# Shaping an antibody interface against a FeoA-like protein

The starting design is an antibody Fv that sits across the strands, loops and one helix of its target, a ferrous iron transporter FeoA-like domain-containing protein. All structures and outcomes here are computed predictions, not assay results.

Target: MIKTLDNLKQGENGVISAFKGKGEVRKHLMEMGLVRGSDIKVERVAPLGDPIEVKIKGYSLSLRKEDAKKIEIEIA

Starting design: VH: QVQLVQSGAEVKKPGASVKVSCKASGYTFTGHAMHWVRQAPGQGLEWIGYIVPASGLTYYNQKFKNRVTMTRDTSTSTAYMELSRLRSEDTAVYYCAREVLIKPSDSYALDIWGQGTTLTVSS VL: DIQMTQSPSSLSASVGDRVTITCKASQSLGDDDNSDLNWYQQKPGKAPKLLIYAASNLESGVPSRFSGSGSGTDFTLTISPVQAEDFATYYCQQNYGSAWTFGAGTKLELK

Structure prediction before any mutation:
């Protein structure tokens, strides 16, 4: 099942299946070695759904909801 | 020189399975996803899915996900696609194609294709 | 999945003509200059060949008579002037999301 990252709840995890569109966030993530097949876990979701803190490759990253909408996640 | 060489033509009966191979050479096999695309006689291209050789991660077109299995052997730089419970509609040429990430646009495309493997499914 | 509608399904042209092939996506493929839309050429009995990536960028070795344009949902491949070796079938293909899809193809025939 595919969801965008902004639709995952705190504690949910999955595997990155696509980065939609192009931009600095996508470029930054790819430069950190985050590609399709990388595991990602939602650690914290702020009360309004923005920002979203995720754990990926052993470190934490904070994402704006508008950027999380562009990341597709395959859910087990 | 970069190339993808596929296994030879297959003739199968309905209900059987087929496994097609795609041997890569001239590049780092684990650095690129491998896609499978088919084309029925006189028809257009139909995307089947991909495998990421480094991890073995697969993603399948939902139409095929209950019948297709993609695997790879990194020691021989070979990708495989197996299609089960064959029907006459599965008669097609099956291509493997290398995915490339093209900079600076950060775009994915299929830049190198195998020669195709013809599968005929008939009773 | 994103559906790709190509038109026309076939067309006839003479060497020297200007030809335009269109591709329409069922949803936006992004609004920037580098939409996730590729074009491939296929000659009979041969594997497809990448022509254009990210809507408008020519693949290495592709003649400049090929050009791509468009963004969002509407995309165009233009061949001008058409040469004898350009009679083939052309496919658009999107990879904006996880599932990739091809258009049904446009066959360019000698008039």
């Amino acid at each position: 099942m595919i969801k965008t990252l902004d639709n995952l709840k705190q504690g949910e995890n999955g595997v990155i299946s696509a980065f939609k569109g192009k931009g600095e966030v996508r470029k930054h993530l790819m430069e950190m070695g985050l590609v399709r097949g990388s595991d990602i876990k939602v650690e914290r979701v702020a009360p309004l759904g923005d920002p979203i803190e995720v754990k990926i490759k052993g470190y934490s990253l904070s994402l704006r909801k508008e950027d999380a909408k562009k990341i597709e996640i395959e859910i087990a | 020189q970069v190339q993808l060489v596929q296994s030879g033509a297959e003739v199968k009966k309905p209900g059987a399975s087929v496994k097609v191979s795609c041997k890569a050479s001239g590049y780092t096999f684990t650095g690129h996803a491998m896609h499978w695309v088919r084309q029925a006689p006189g028809q257009g291209l139909e995307w089947i899915g991909y495998i990421v050789p480094a991890s073995g991660l697969t993603y399948y077109n939902q139409k095929f996900k209950n019948r297709v299995t993609m695997t790879r052997d990194t020691s021989t730089s070979t990708a495989y696609m197996e299609l089960s419970r064959l029907r006459s509609e599965d008669t097609a040429v099956y291509y493997c194609a290398r995915e490339v990430l093209i900079k600076p646009s950060d775009s994915y495309a299929l830049d190198i294709w195998g020669q195709g493997t013809t599968l005929t499914v008939s009773s | 999945d994103i559906q790709m509608t190509q038109s026309p399904s076939s067309l006839s042209a003479s060497v020297g003509d200007r030809v335009t092939i269109t591709c329409k996506a069922s949803q936006s493929l992004g609004d920037d200059d580098n939409s996730d839309l590729n074009w491939y050429q296929q000659k009979p009995g041969k594997a497809p060949k990448l022509l254009i990536y990210a809507a408008s960028n020519l693949e290495s070795g592709v003649p400049s008579r090929f050009s791509g344009s468009g963004s969002g949902t509407d995309f165009t491949l233009t061949i001008s002037p058409v040469q004898a070796e350009d009679f083939a079938t052309y496919y658009c293909q999107q990879n904006y999301g996880s599932a990739w899809t091809f258009g049904a193809g446009t066959k360019l025939e000698l008039k």

Numbering is sequential along each chain. Antibody residues carry the prefix VH or VL, and unprefixed residues belong to the target.

In CDR-H2, VH Y50 rests against R36, VH L57 against V15, and VH Y59 against I2 and E74. In CDR-H3, VH E99 forms a salt bridge with R36, and the backbone of VH D106 hydrogen-bonds to R26. VL D36 pairs with K22, VL Y96 lies against K20, and VL S98 hydrogen-bonds to S17 and E72. Each variant is compared with the template, the best design so far.

## VL D36→A

This substitution removes the CDR-L1 carboxylate that pairs with K22. It is predicted to weaken binding and is dropped. No reliable pose emerges, but an acid plausibly suits this lysine-rich target loop.

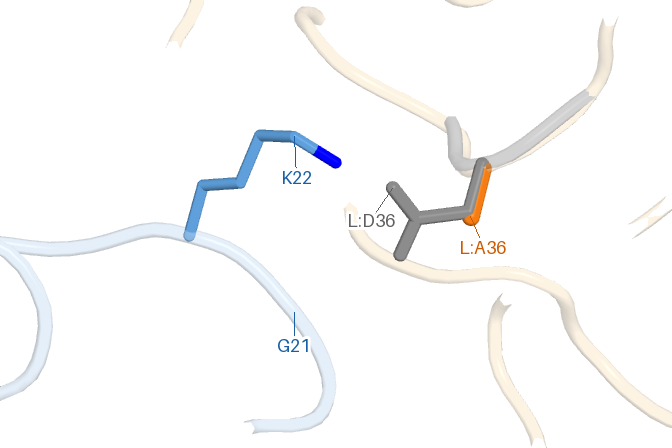
VL D36→A laid onto the template pose, with the old side chain gray, the new one orange, and target G21 and K22 blue. Dashes in these pictures mark polar contacts in a single prediction; the text follows the consensus of the predictions, so the two can differ.

## VH Y50→R and VH Y59→K

Basic residues replace the tyrosines that touch R36 and the I2/E74 patch. The result is a large predicted loss. The binding geometry is uncertain, though lost aromatic surface and repulsion from R36 could both contribute.

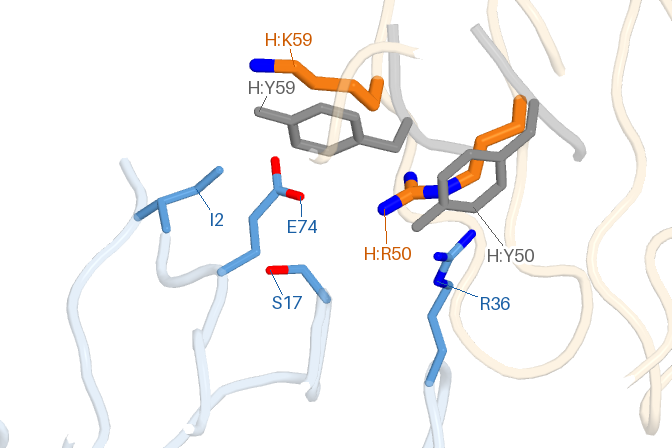
VH Y50→R and VH Y59→K with target I2, S17, R36 and E74.

## VH S105→R and VL S98→T

VH S105 in CDR-H3 grazes K22, while VL S98 in CDR-L3 bonds to S17 and E72. The variant underperforms in silico and cannot be placed reliably. Arginine may repel K22, or threonine's extra methyl may disturb the hydrogen bonds.

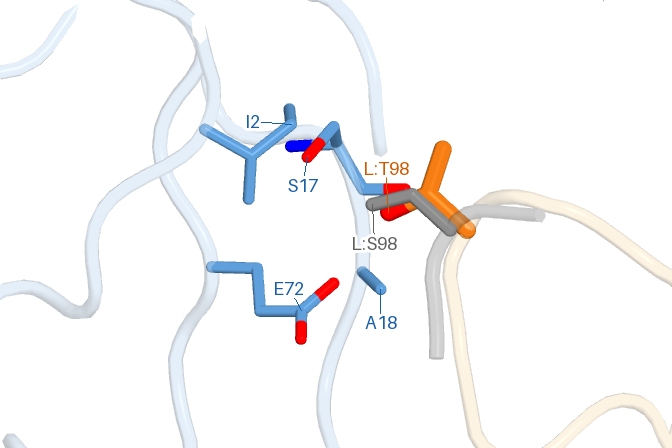
VL S98→T laid onto the template pose, with target I2, S17, A18 and E72.

## VH Y50→G and VH L101→R

VH Y50 leans on R36, and VH L101 in CDR-H3 brushes the helix at R26 and M30. Together, the substitutions are expected to reduce affinity sharply. The pose is unresolved, but glycine may leave a gap, and arginine could meet a like charge at R26.

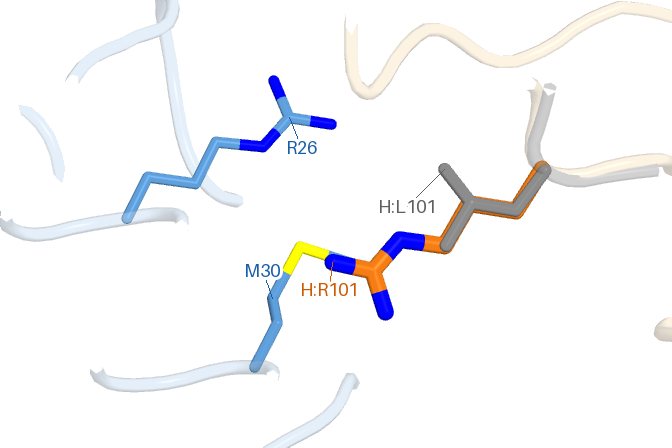
VH L101→R laid onto the template pose, with target R26 and M30.

## VH K103→P and VH S105→A

Within CDR-H3, VH K103 has no consistent partner and VH S105 only skims K22. Binding is predicted to weaken. No dependable pose results, and the old contacts do not explain the loss. Proline might distort the loop.

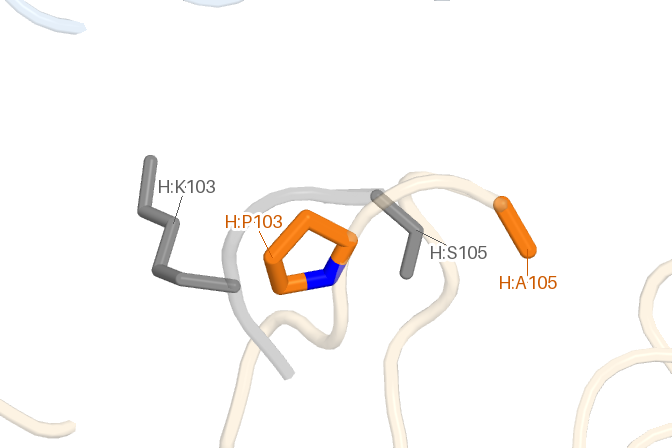
Close-up of VH K103→P and VH S105→A, with no target residue near enough to draw.

## VH L57→D and VL S98→Y

The leucine covers V15, and the serine bonds to S17 and E72. This pair underperforms heavily in silico, and its placement is uncertain. Aspartate is probably a poor partner for nonpolar V15, and tyrosine may be too bulky for the serine's site.

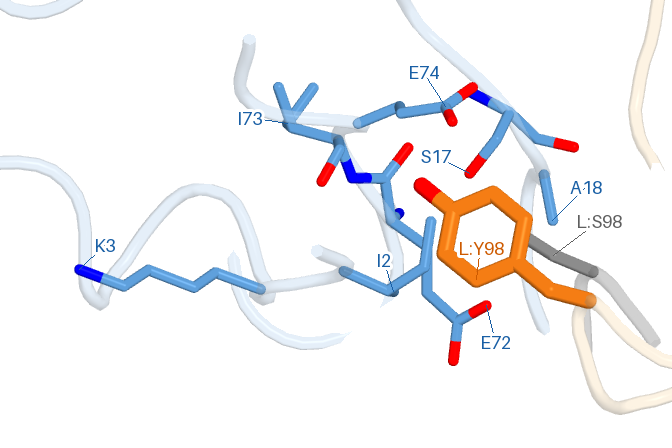
VL S98→Y laid onto the template pose, with target residues including S17, A18, E72 and E74.

## VH Y50→E and VH Y59→I

An acid replaces the ring beside R36, and isoleucine replaces the ring over I2 and E74. A predicted loss follows, so the starting design remains the template. The model offers no trustworthy pose, but any attraction to R36 apparently fails to make up for the missing rings.

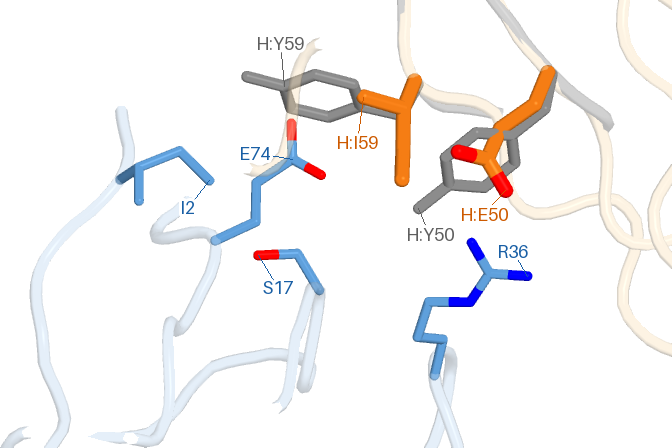
VH Y50→E and VH Y59→I laid onto the template pose, with target I2, S17, R36 and E74.

## VH Y50→W and VH S105→V

The tyrosine against R36 becomes a larger aromatic, and the serine near K22 becomes nonpolar. The predicted gain is large, and both substitutions enter the template.

VH W50 keeps the R36 contact, while VH V105 still only grazes K22. VH V52 and VH L57 now also reach R36, and VL Y96 meets G21. The broader indole may seat the interface better, although neither substitution is tested alone.

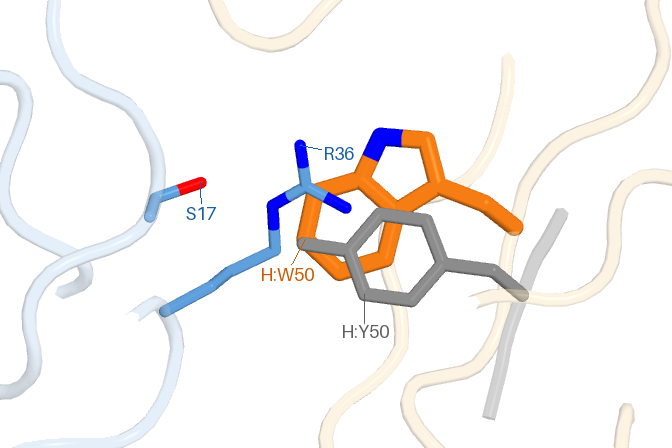
VH Y50→W with target S17 and R36.

## VH A33→L

This CDR-H1 alanine just reaches R36. Leucine is expected to enhance affinity and is carried forward.

VH L33 lies against R36, which VH W50, VH V52 and VH L57 relinquish. VH V52 now meets V15 and G37, and VH L57 gains E74. The longer side chain probably fills space beside the arginine and lets CDR-H2 settle onto the strands.

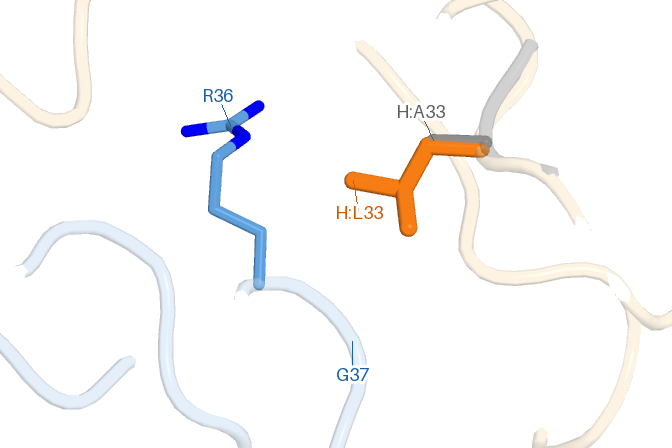
VH A33→L with target R36 and G37, the old binder laid onto the new pose.

## VH S55→H and VL G97→H

VH S55 in CDR-H2 lightly touches D39, and VL G97 in CDR-L3 skirts S17, A18, K20, R36 and E72. The histidines are predicted to weaken binding greatly and are discarded.

VH H55 nevertheless contacts V15 and hydrogen-bonds to D39 and the G37 backbone. VL H97 makes only glancing contacts, and VH V52 loses V15. These changes do not readily explain so large a loss. Perhaps CDR-L3 needs glycine's small size or backbone freedom.

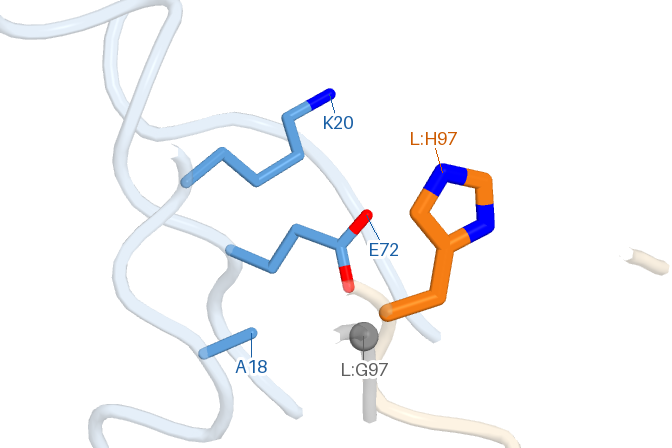
VL G97→H with target A18, K20 and E72.

## VH L101→V

In the current template, this leucine rests on M30 of the helix. Shortening it brings a large predicted loss, so leucine stays.

Valine scarcely reaches M30. VH V52 loses V15, VH L57 loses E74, and VH E99 fits less closely against R36. New contacts, including a salt bridge from VL D36 to R26, do not compensate. Leucine's reach likely helps position the wider interface.

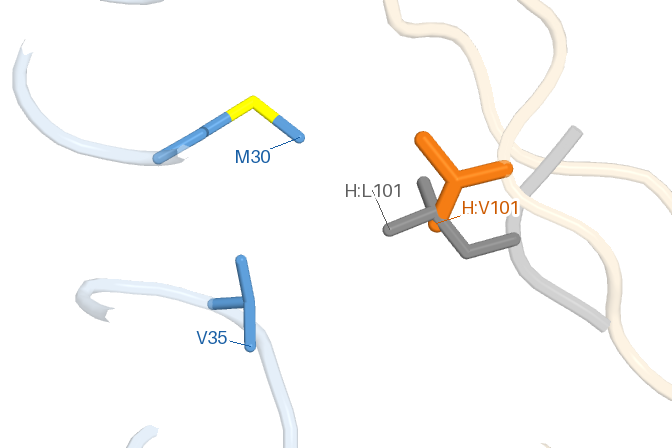
VH L101→V with target M30 and V35.

## VH V52→K and VH D106→Y

VH V52 touches V15 and G37, while VH D106 now lies against M30. The variant outperforms the template in silico and replaces it.

VH K52 retains V15, hydrogen-bonds to the G37 backbone and forms a salt bridge with D39. VH Y106 covers M30 and E31. Nearby, VH L33 trades R36 for G37, VH W50 trades S17 for E74, and VH L101 gains V35, though VL S98 loses its backbone bond to E72. Lysine seems suited to a nonpolar patch bordered by an acid, and tyrosine to the helix surface, but their contributions cannot be separated.

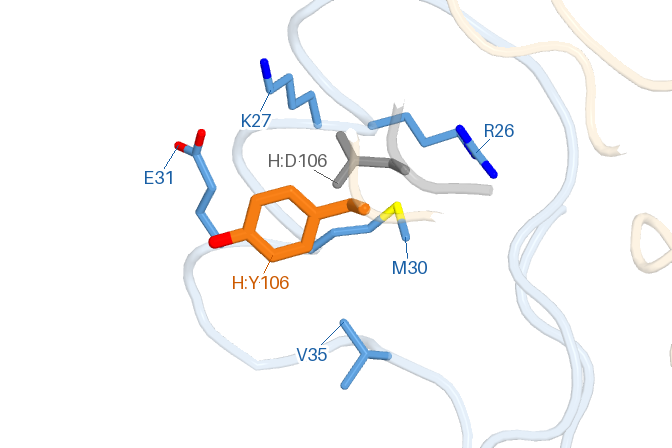
VH D106→Y with target R26, K27, M30, E31 and V35.

## VH L57→F

This leucine spans V15, E74 and A76. Phenylalanine leaves predicted affinity essentially unchanged, and the template keeps leucine. The ring holds the same partners and adds I75, while VH W50 loses E74, so the changes may offset each other.

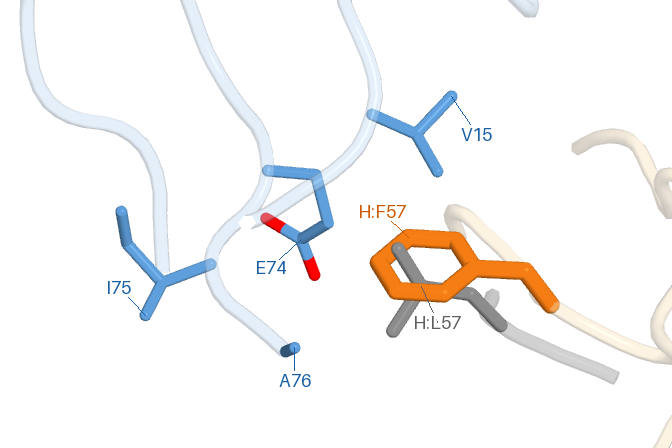
VH L57→F with target V15, E74, I75 and A76.

## VH W50→Y and VL A99→P

VH W50 contacts V15 and E74, whereas VL A99 in CDR-L3 has no stable partner. These substitutions are expected to reduce affinity substantially.

The restored tyrosine only brushes S17, R36 and E74, and the proline makes no lasting contact. This fits a preference for tryptophan, although proline could also disturb the loop carrying VL S98.

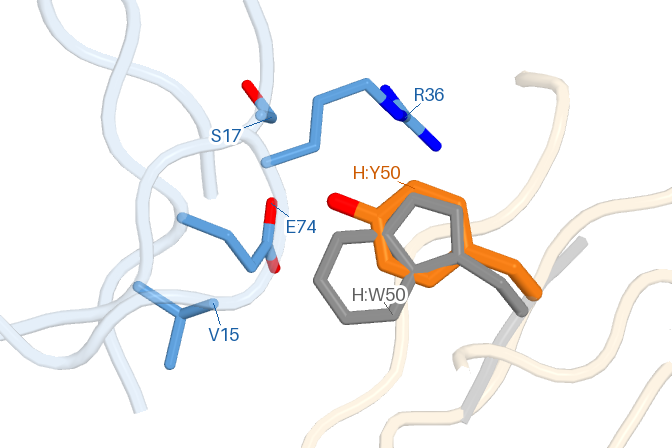
VH W50→Y with target V15, S17, R36 and E74.

## VH E99→Y and VL S98→G

The glutamate forms the salt bridge with R36, and the serine bonds to S17 and E72. Replacing both gives a large predicted loss and an unreliable pose. The likely cause is removal of the charge, the serine hydroxyl or both.

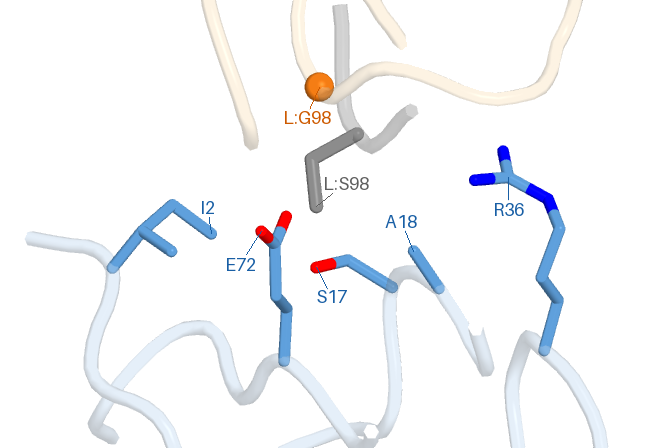
VL S98→G laid onto the template pose, with target I2, S17, A18, R36 and E72.

## VH L33→V and VH E99→Q

The leucine against G37 is shortened, and the glutamate paired with R36 becomes a neutral amide. The variant underperforms markedly in silico, leaving its contacts uncertain. Glutamine cannot form a salt bridge, and valine, like the original alanine, may be too short.

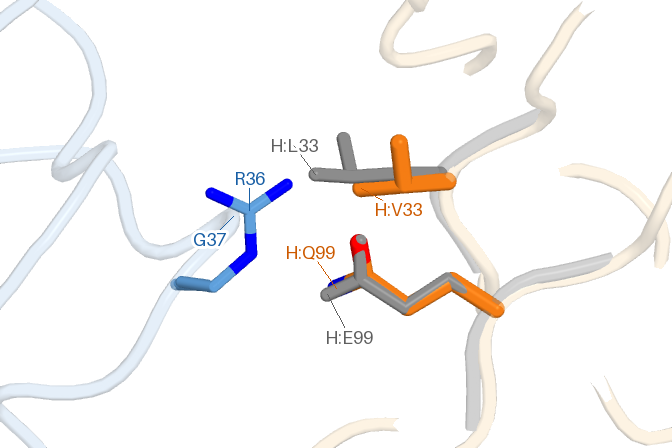
VH L33→V and VH E99→Q laid onto the template pose, with target R36 and G37.

## VH Y106→K

This tyrosine covers M30 and E31. Lysine is predicted to weaken binding, so tyrosine is retained. Lysine touches the same residues, so contacts alone do not explain the difference. A ring may cover methionine better, and nearby K27 may disfavor a positive charge.

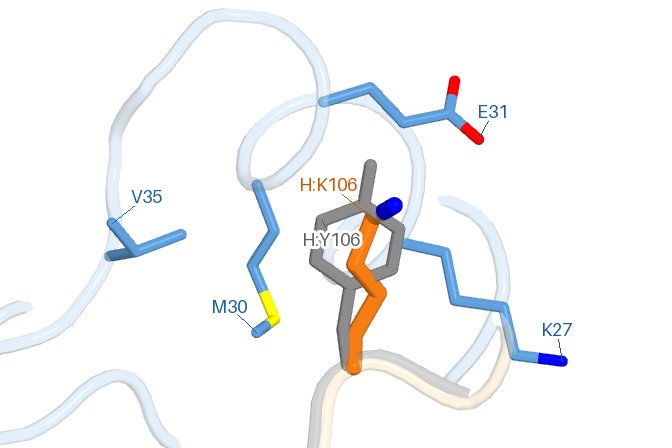
VH Y106→K with target K27, M30, E31 and V35.

## The resulting design

The best design combines VH A33→L, VH Y50→W, VH V52→K, VH S105→V and VH D106→Y with an unchanged VL. It far outperforms the starting design in silico, and its interface is modelled with confidence.

Final design: VH: QVQLVQSGAEVKKPGASVKVSCKASGYTFTGHLMHWVRQAPGQGLEWIGWIKPASGLTYYNQKFKNRVTMTRDTSTSTAYMELSRLRSEDTAVYYCAREVLIKPVYSYALDIWGQGTTLTVSS VL: DIQMTQSPSSLSASVGDRVTITCKASQSLGDDDNSDLNWYQQKPGKAPKLLIYAASNLESGVPSRFSGSGSGTDFTLTISPVQAEDFATYYCQQNYGSAWTFGAGTKLELK

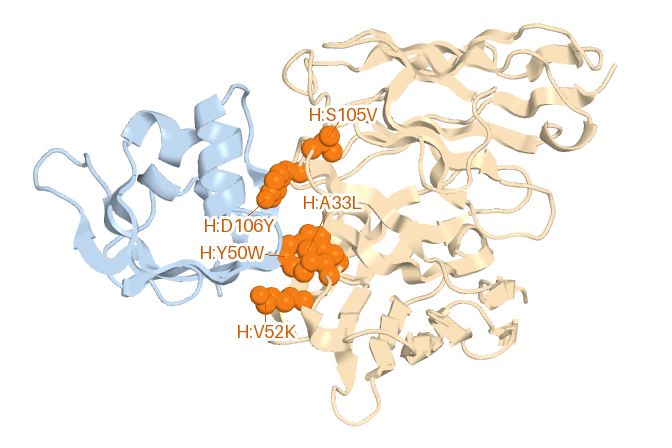
The final complex, with the target pale blue, the binder pale orange, and side chains that differ from the start as orange spheres.

## What this target wants from a binder

Around R36 and G37, the predictions favor an acid at VH 99 and leucine at VH 33, with VH Y108 and VL W100 also lying against the arginine. Across the strands, they favor broad nonpolar surfaces: tryptophan at VH 50, leucine or phenylalanine at VH 57, and tyrosine at VH 59. Lysine at VH 52 links V15 to D39. Near M30 and V35, they favor leucine at VH 101 and tyrosine at VH 106.

On the light chain, they favor glycine at VL 97, serine at VL 98 for S17 and E72, and an acid at VL 36, which pairs with K22 initially and R26 in the final model.

The predictions disfavor shortening VH L101, removing the acids that face basic residues, stripping the CDR-H2 rings, crowding CDR-L3, and adding prolines to either CDR3. Positive charge near K22, R26 or R36 also fares poorly. The preferences at VH 33, VH 101, VH 106 and VL 36, and the tolerance at VH 57, rest on single substitutions. The others are inferred from paired changes or modelled contacts and are less certain.